# A nanobody against ThiS, substitution by substitution

The surface this nanobody covered on ThiS, a thiamine biosynthesis protein from Bacillota, was a largely hydrophobic patch of strands and neighboring loops running into the C-terminal tail. Nothing was measured: every structure and outcome here came from computational prediction.

Target: MKEVNIKLCIPFKSEYTNKNIKFEVESSEEFEKKLIEFFFHNNLKEMIDSKTGFIKNIFAYVCNEKVYHNIKEIKLNNKNDLTIFAYILGG

Starting nanobody: QVQLVESGGGLVQPGGSLRLSCAASRSISSFVAVGWYRQAPGKERESVASHNSGRPPEYADSVKGRFTISRDNAKNTVYLQMNSLKPEDTAVYYCTTFTLTDLKFSWGQGTQVTVSS

The two are predicted to dock like this:
Amino acid sequence: MKEVNIKLCIPFKSEYTNKNIKFEVESSEEFEKKLIEFFFHNNLKEMIDSKTGFIKNIFAYVCNEKVYHNIKEIKLNNKNDLTIFAYILGG
Amino acid sequence: QVQLVESGGGLVQPGGSLRLSCAASRSISSFVAVGWYRQAPGKERESVASHNSGRPPEYADSVKGRFTISRDNAKNTVYLQMNSLKPEDTAVYYCTTFTLTDLKFSWGQGTQVTVSS
């Protein structure tokens, strides 16, 4: 099991993201599924593309001073500190 | 902590152009993301343009085709080129960035853009 500690940073939406979030996962694929479930259960459904069921392409993921734009590309260690951020573009 | 200072705002007629500048106190080559927000009187701030490192620039639908975000690493400056300006573009425009060293958003003080006859 790998530990992933998450900090969310979304401008003007910080009420969604003020908590430390911790997942225990075996793979990046499981991590993605748990993050999607977290968005659904925490009034953040707008972060999910309703047609694909995947996270909208509005996020960047910072891990070990490296930036990823696709959650599937993140190479997880045994313990990971991850900062996730986005600009939210409105209509 | 990075400091950002916007400039280049002003009064312009509809159809005109302006280029906003955002001077940074640190090298912008290390910025993970840069962006521009705006706030019109009586409205909430909204994202106008953003550029996450490693992805193409993204724009609000209302400005696509008219606005272009760019940066000049040698001048430590982020730009917003605004063409074909409309009265509804009237707002205070804010520059923002996200850096690896701070792991948070930094904001400028804003520059006023007024589009009026």

Numbering is sequential along each chain, without an antibody scheme. Initially, the binder's V32, F98 and F105 lay against target F85, while framework residues Y37, R45 and W107 met target F12. Each step substituted binder residues in the incumbent, the best design up to that point.

## The strand face

Step 1 was F105W on the target: a probable wash. In CDR3, F105 had packed against target C9, P11, F85 and Y87, whereas tryptophan only grazed C9, F85 and A86. The larger ring apparently offered no better fit, and phenylalanine stayed.

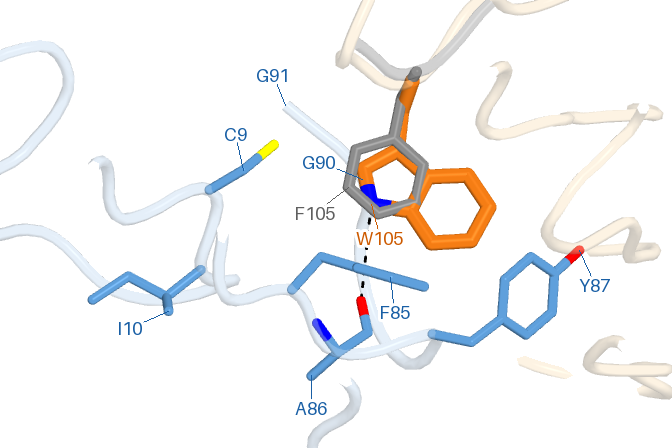
F105W near target C9, F85, A86 and Y87, with the old side chain gray, the new one orange and target residues blue. The close-ups each come from a single predicted structure, whose polar contacts are dashed; a bond that most other predictions lack is treated as absent in the text.

When V32L was introduced in step 2, predicted binding improved. This CDR1 position touched target V67 and F85 both before and after, but the pose shifted. Binder A33 and Y37 left target Y87 for I88, and binder S47 gained a hydrogen bond to the target's L89 backbone. Leucine's extra reach probably reseated the nanobody on this greasy patch. The variant became the incumbent.

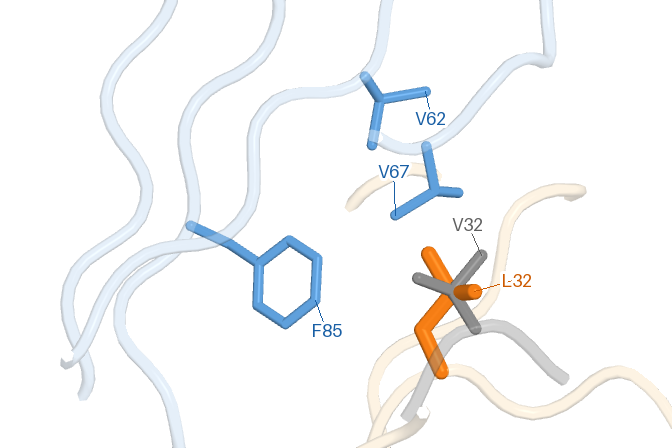
V32L beside target V62, V67 and F85.

With L103Y in step 3, predicted binding came out weaker than for the incumbent. This CDR3 residue kept its backbone hydrogen bond to target K7 and its packing on T83 but lost V62, and two hydrogen bonds to the target's tail disappeared. A rigid aromatic ring may have suited this edge less well than leucine, which was retained.

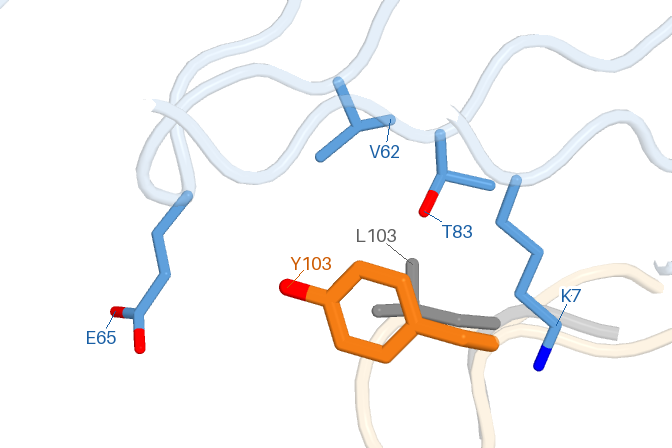
L103Y among target K7, V62, E65 and T83.

Predicted binding after S50W/R55Y/F98M/L103T, step 4, was weaker. In CDR2, W50 exchanged a hydrogen bond to the target's I88 backbone for packing on F59, Y87 and L89, while Y55 met H69 without arginine's bond to N57. In CDR3, M98 lost target C9, and T103 lost the K7 bond. The pose moved, no single substitution could be blamed, and all were dropped.

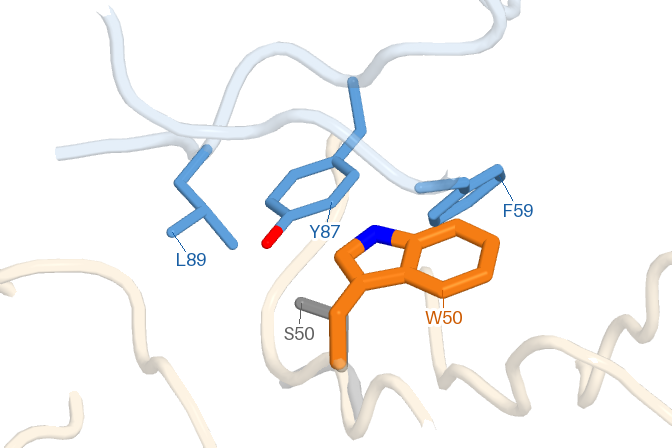
S50W near target F59, Y87 and L89, with the old binder laid onto the new pose.

## Around the target's tail

Step 5 was L32P/G35Y/N52S/T96I on the target: a probable severe impairment. No reliable complex emerged. Binder L32 had covered target V67 and F85, while G35, N52 and T96 had all been next to I88. Proline could have distorted CDR1, or tyrosine could have crowded the tail, but the causes were inseparable. The incumbent stood.

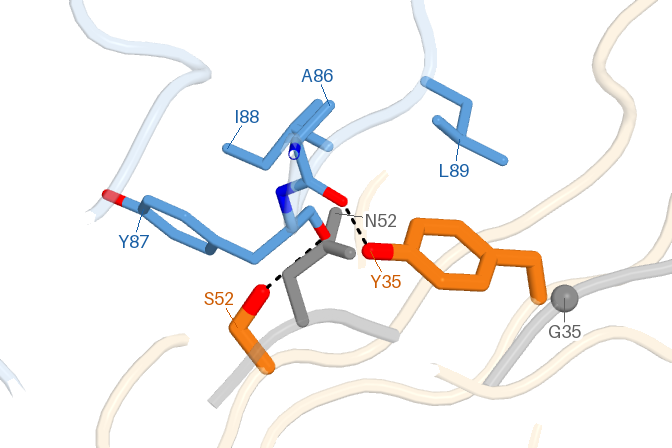
G35Y and N52S near target A86, Y87, I88 and L89.

When T96G was introduced in step 6, predicted binding weakened sharply, leaving no trustworthy pose. Threonine had packed on target I88 from the base of CDR3. Glycine removed that side chain and may also have loosened the loop's footing, so T96 stayed.

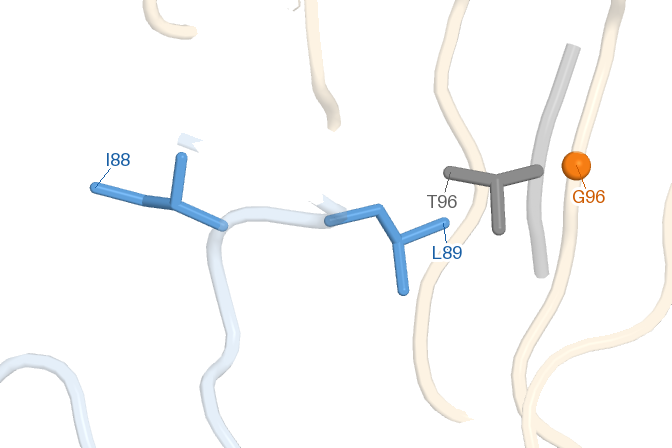
T96G beside target I88 and L89.

## The margins of CDR1 and CDR2

With S30T in step 7, predicted binding came out about equal to the incumbent's. Neither residue made steady contact with the target from this CDR1 position, so the added methyl presumably had nothing to act on. Serine was kept.

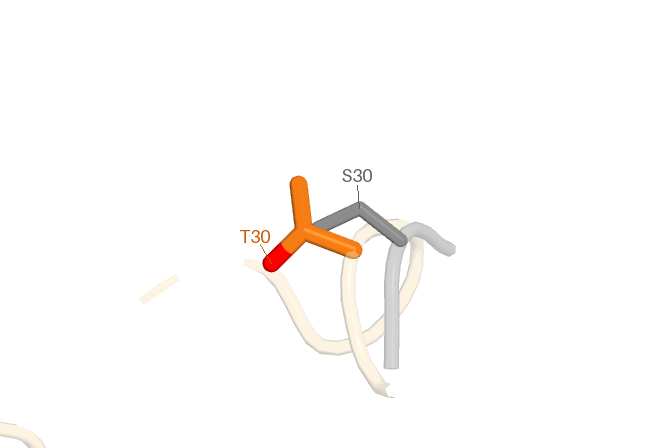
S30T, with no target residue close enough to be drawn.

Predicted binding after E58S, step 8, was much the same. The CDR2 glutamate had only brushed target L89 and G90, and serine brushed G90 alone. A backbone hydrogen bond from binder A60 to target G90 vanished at no evident cost. The substitution was not carried forward.

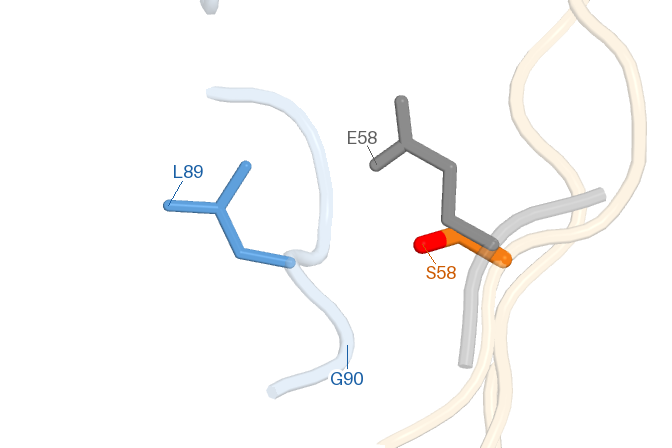
E58S next to target L89 and G90.

Step 9 was R55T on the target: a probable major impairment. The CDR2 arginine had packed on target Y87 and hydrogen-bonded to the N57 backbone, and with threonine the binder could not be placed confidently. A short side chain likely could not span that gap. R55 remained.

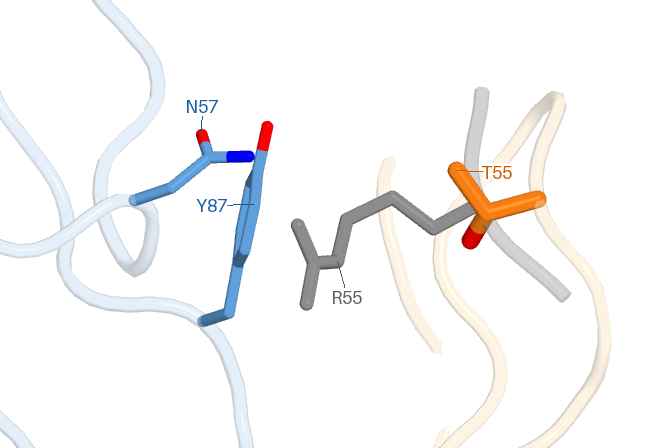
R55T near target N57 and Y87, with the variant laid onto the earlier design's pose.

## Both ends of the footprint

When S50V/L100H was introduced in step 10, predicted binding weakened. V50 packed on target Y87 and L89 but could not make serine's hydrogen bond to the I88 backbone. In CDR3, H100 gave up target V62 and bonded to the E65 backbone. Binder A33, Y37 and N52 also lost contacts with I88. Losing the hydroxyl may have mattered, as in step 4, though neither step isolated it. Both substitutions were discarded.

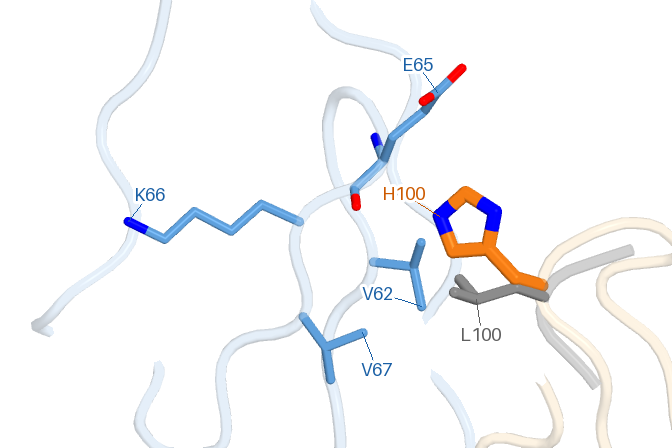
L100H near target V62, E65, K66 and V67.

With Y59T/F105L in step 11, predicted binding came out far weaker than for the incumbent, without a dependable pose. Binder Y59 had merely skimmed target G90, whereas F105 had covered C9, P11, F85 and I88. Since tryptophan had been tolerated, losing the aromatic ring was the likelier cause, although Y59 could have supported the nanobody's fold. Neither was kept.

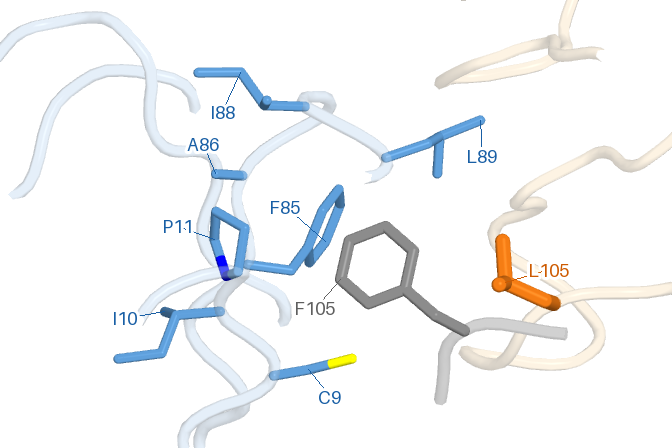
F105L among target C9, P11, F85 and I88.

Predicted binding after S53V/T99S, step 12, was stronger. In CDR2, serine had lightly touched target H69, and valine extended that light contact to V67 and Y87. Position 99 in CDR3 had no steady partner either way. Extra nonpolar surface at 53 was a plausible explanation, but the contacts were faint and the substitutions untested separately. Both entered the incumbent.

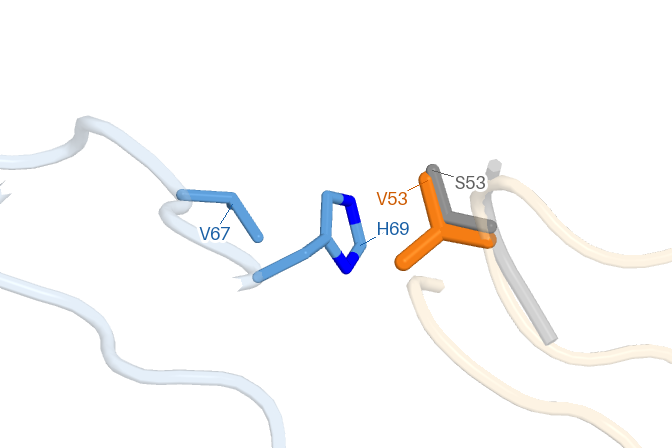
S53V beside target V67 and H69.

## CDR2 and CDR3 along the strands and tail

Step 13 was N52T/Y59Q on the target: a probable impairment. Binder N52 had packed on target Y87 and I88 and bonded to the I88 backbone, whereas threonine only grazed A60, F85 and Y87. Q59 made a glancing contact with target L89 in place of G90 and G91. The pose shifted, apparently giving up tail contacts without enough packing in return. The pair was dropped.

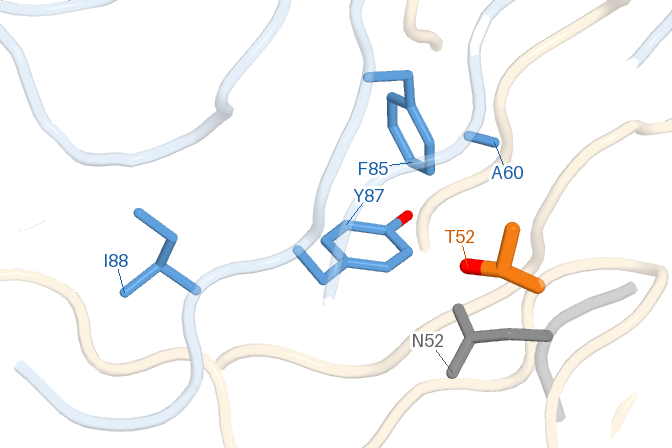
N52T near target A60, F85, Y87 and I88.

When G35R/N52L/F98W/L103D was introduced in step 14, predicted binding weakened drastically and no credible pose remained. Binder G35 and N52 had adjoined target I88, F98 had covered C9 and F85, and L103 had packed on V62 and T83. Charge and bulk on these largely nonpolar surfaces could both have hurt. The incumbent was unchanged.

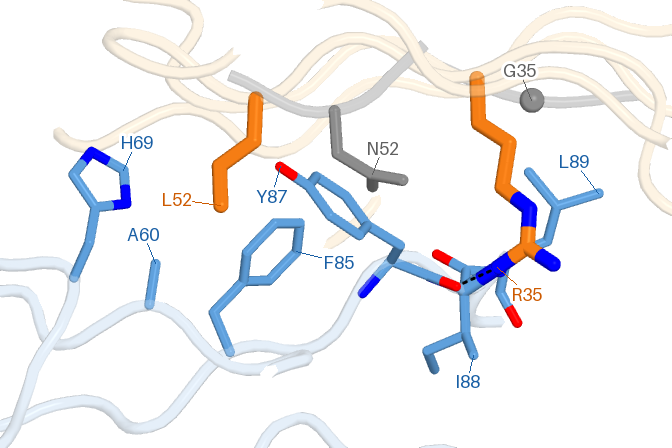
N52L and G35R near target H69, F85, Y87 and I88.

With N52V/E58H/L100R/T101R in step 15, predicted binding came out stronger than for the incumbent. V52 gave up the bond to the target's I88 backbone and packed on H69, F85 and Y87, while H58 took up packing on I88. R100 bonded to the backbone of target E65, where leucine had only packed, and R101 found no steady partner. Valine resembles the threonine of step 13 in shape, so its nonpolar character may have helped, but no substitution could be credited alone. All four were adopted.

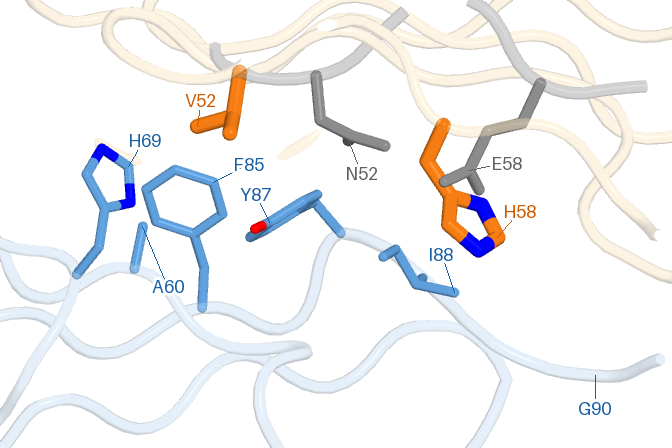
N52V and E58H near target H69, F85, Y87 and I88.

Predicted binding after V53A/L103Y, step 16, was far weaker. A53 kept the backbone hydrogen bond to target H69 but lost V67, as did binder L32. Y103 touched target V62 and T83 but lacked the K7 bond. Tyrosine had already fared worse in step 3, and uncovering V67 may have added to the damage. Both were rejected.

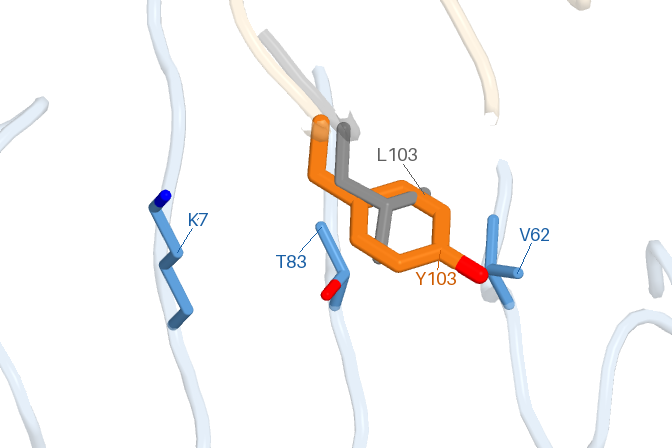
L103Y near target K7, V62 and T83.

## The interface as a whole

The best design came from step 15. It carried V32L/N52V/S53V/E58H/T99S/L100R/T101R and had a confidently modelled interface, with predicted binding far better than at the start.

Final nanobody: QVQLVESGGGLVQPGGSLRLSCAASRSISSFLAVGWYRQAPGKERESVASHVVGRPPHYADSVKGRFTISRDNAKNTVYLQMNSLKPEDTAVYYCTTFSRRDLKFSWGQGTQVTVSS

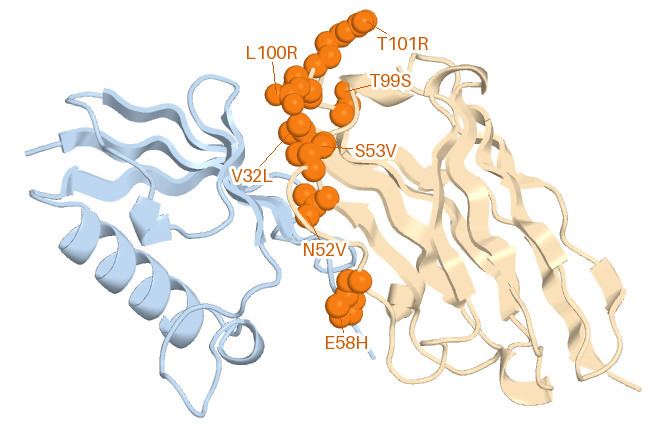
The final complex, with the target pale blue, the binder pale orange and side chains that differ from the start as orange spheres.

The predictions favored nonpolar cover over target V62, V67, F85 and Y87: leucine at binder position 32 and, with less certain individual credit, valines at 52 and 53. Binder aromatics F98 and F105 covered target C9 and F85, while Y37 and W107 met F12. Around that core, the preferred binder had a long arginine at 55 reaching target N57, threonine at 96, and leucine at 103 with its backbone bonded to target K7. Its S47 and S50 hydrogen-bonded to the tail's backbone, and R100 to that of target E65.

The clearest substitutions to avoid were T96G, R55T and L103Y. Bulk at binder position 35, replacement of S50 and loss of the ring at 105 also looked unfavorable, though only in combinations. S30T, E58S and F105W made little predicted difference.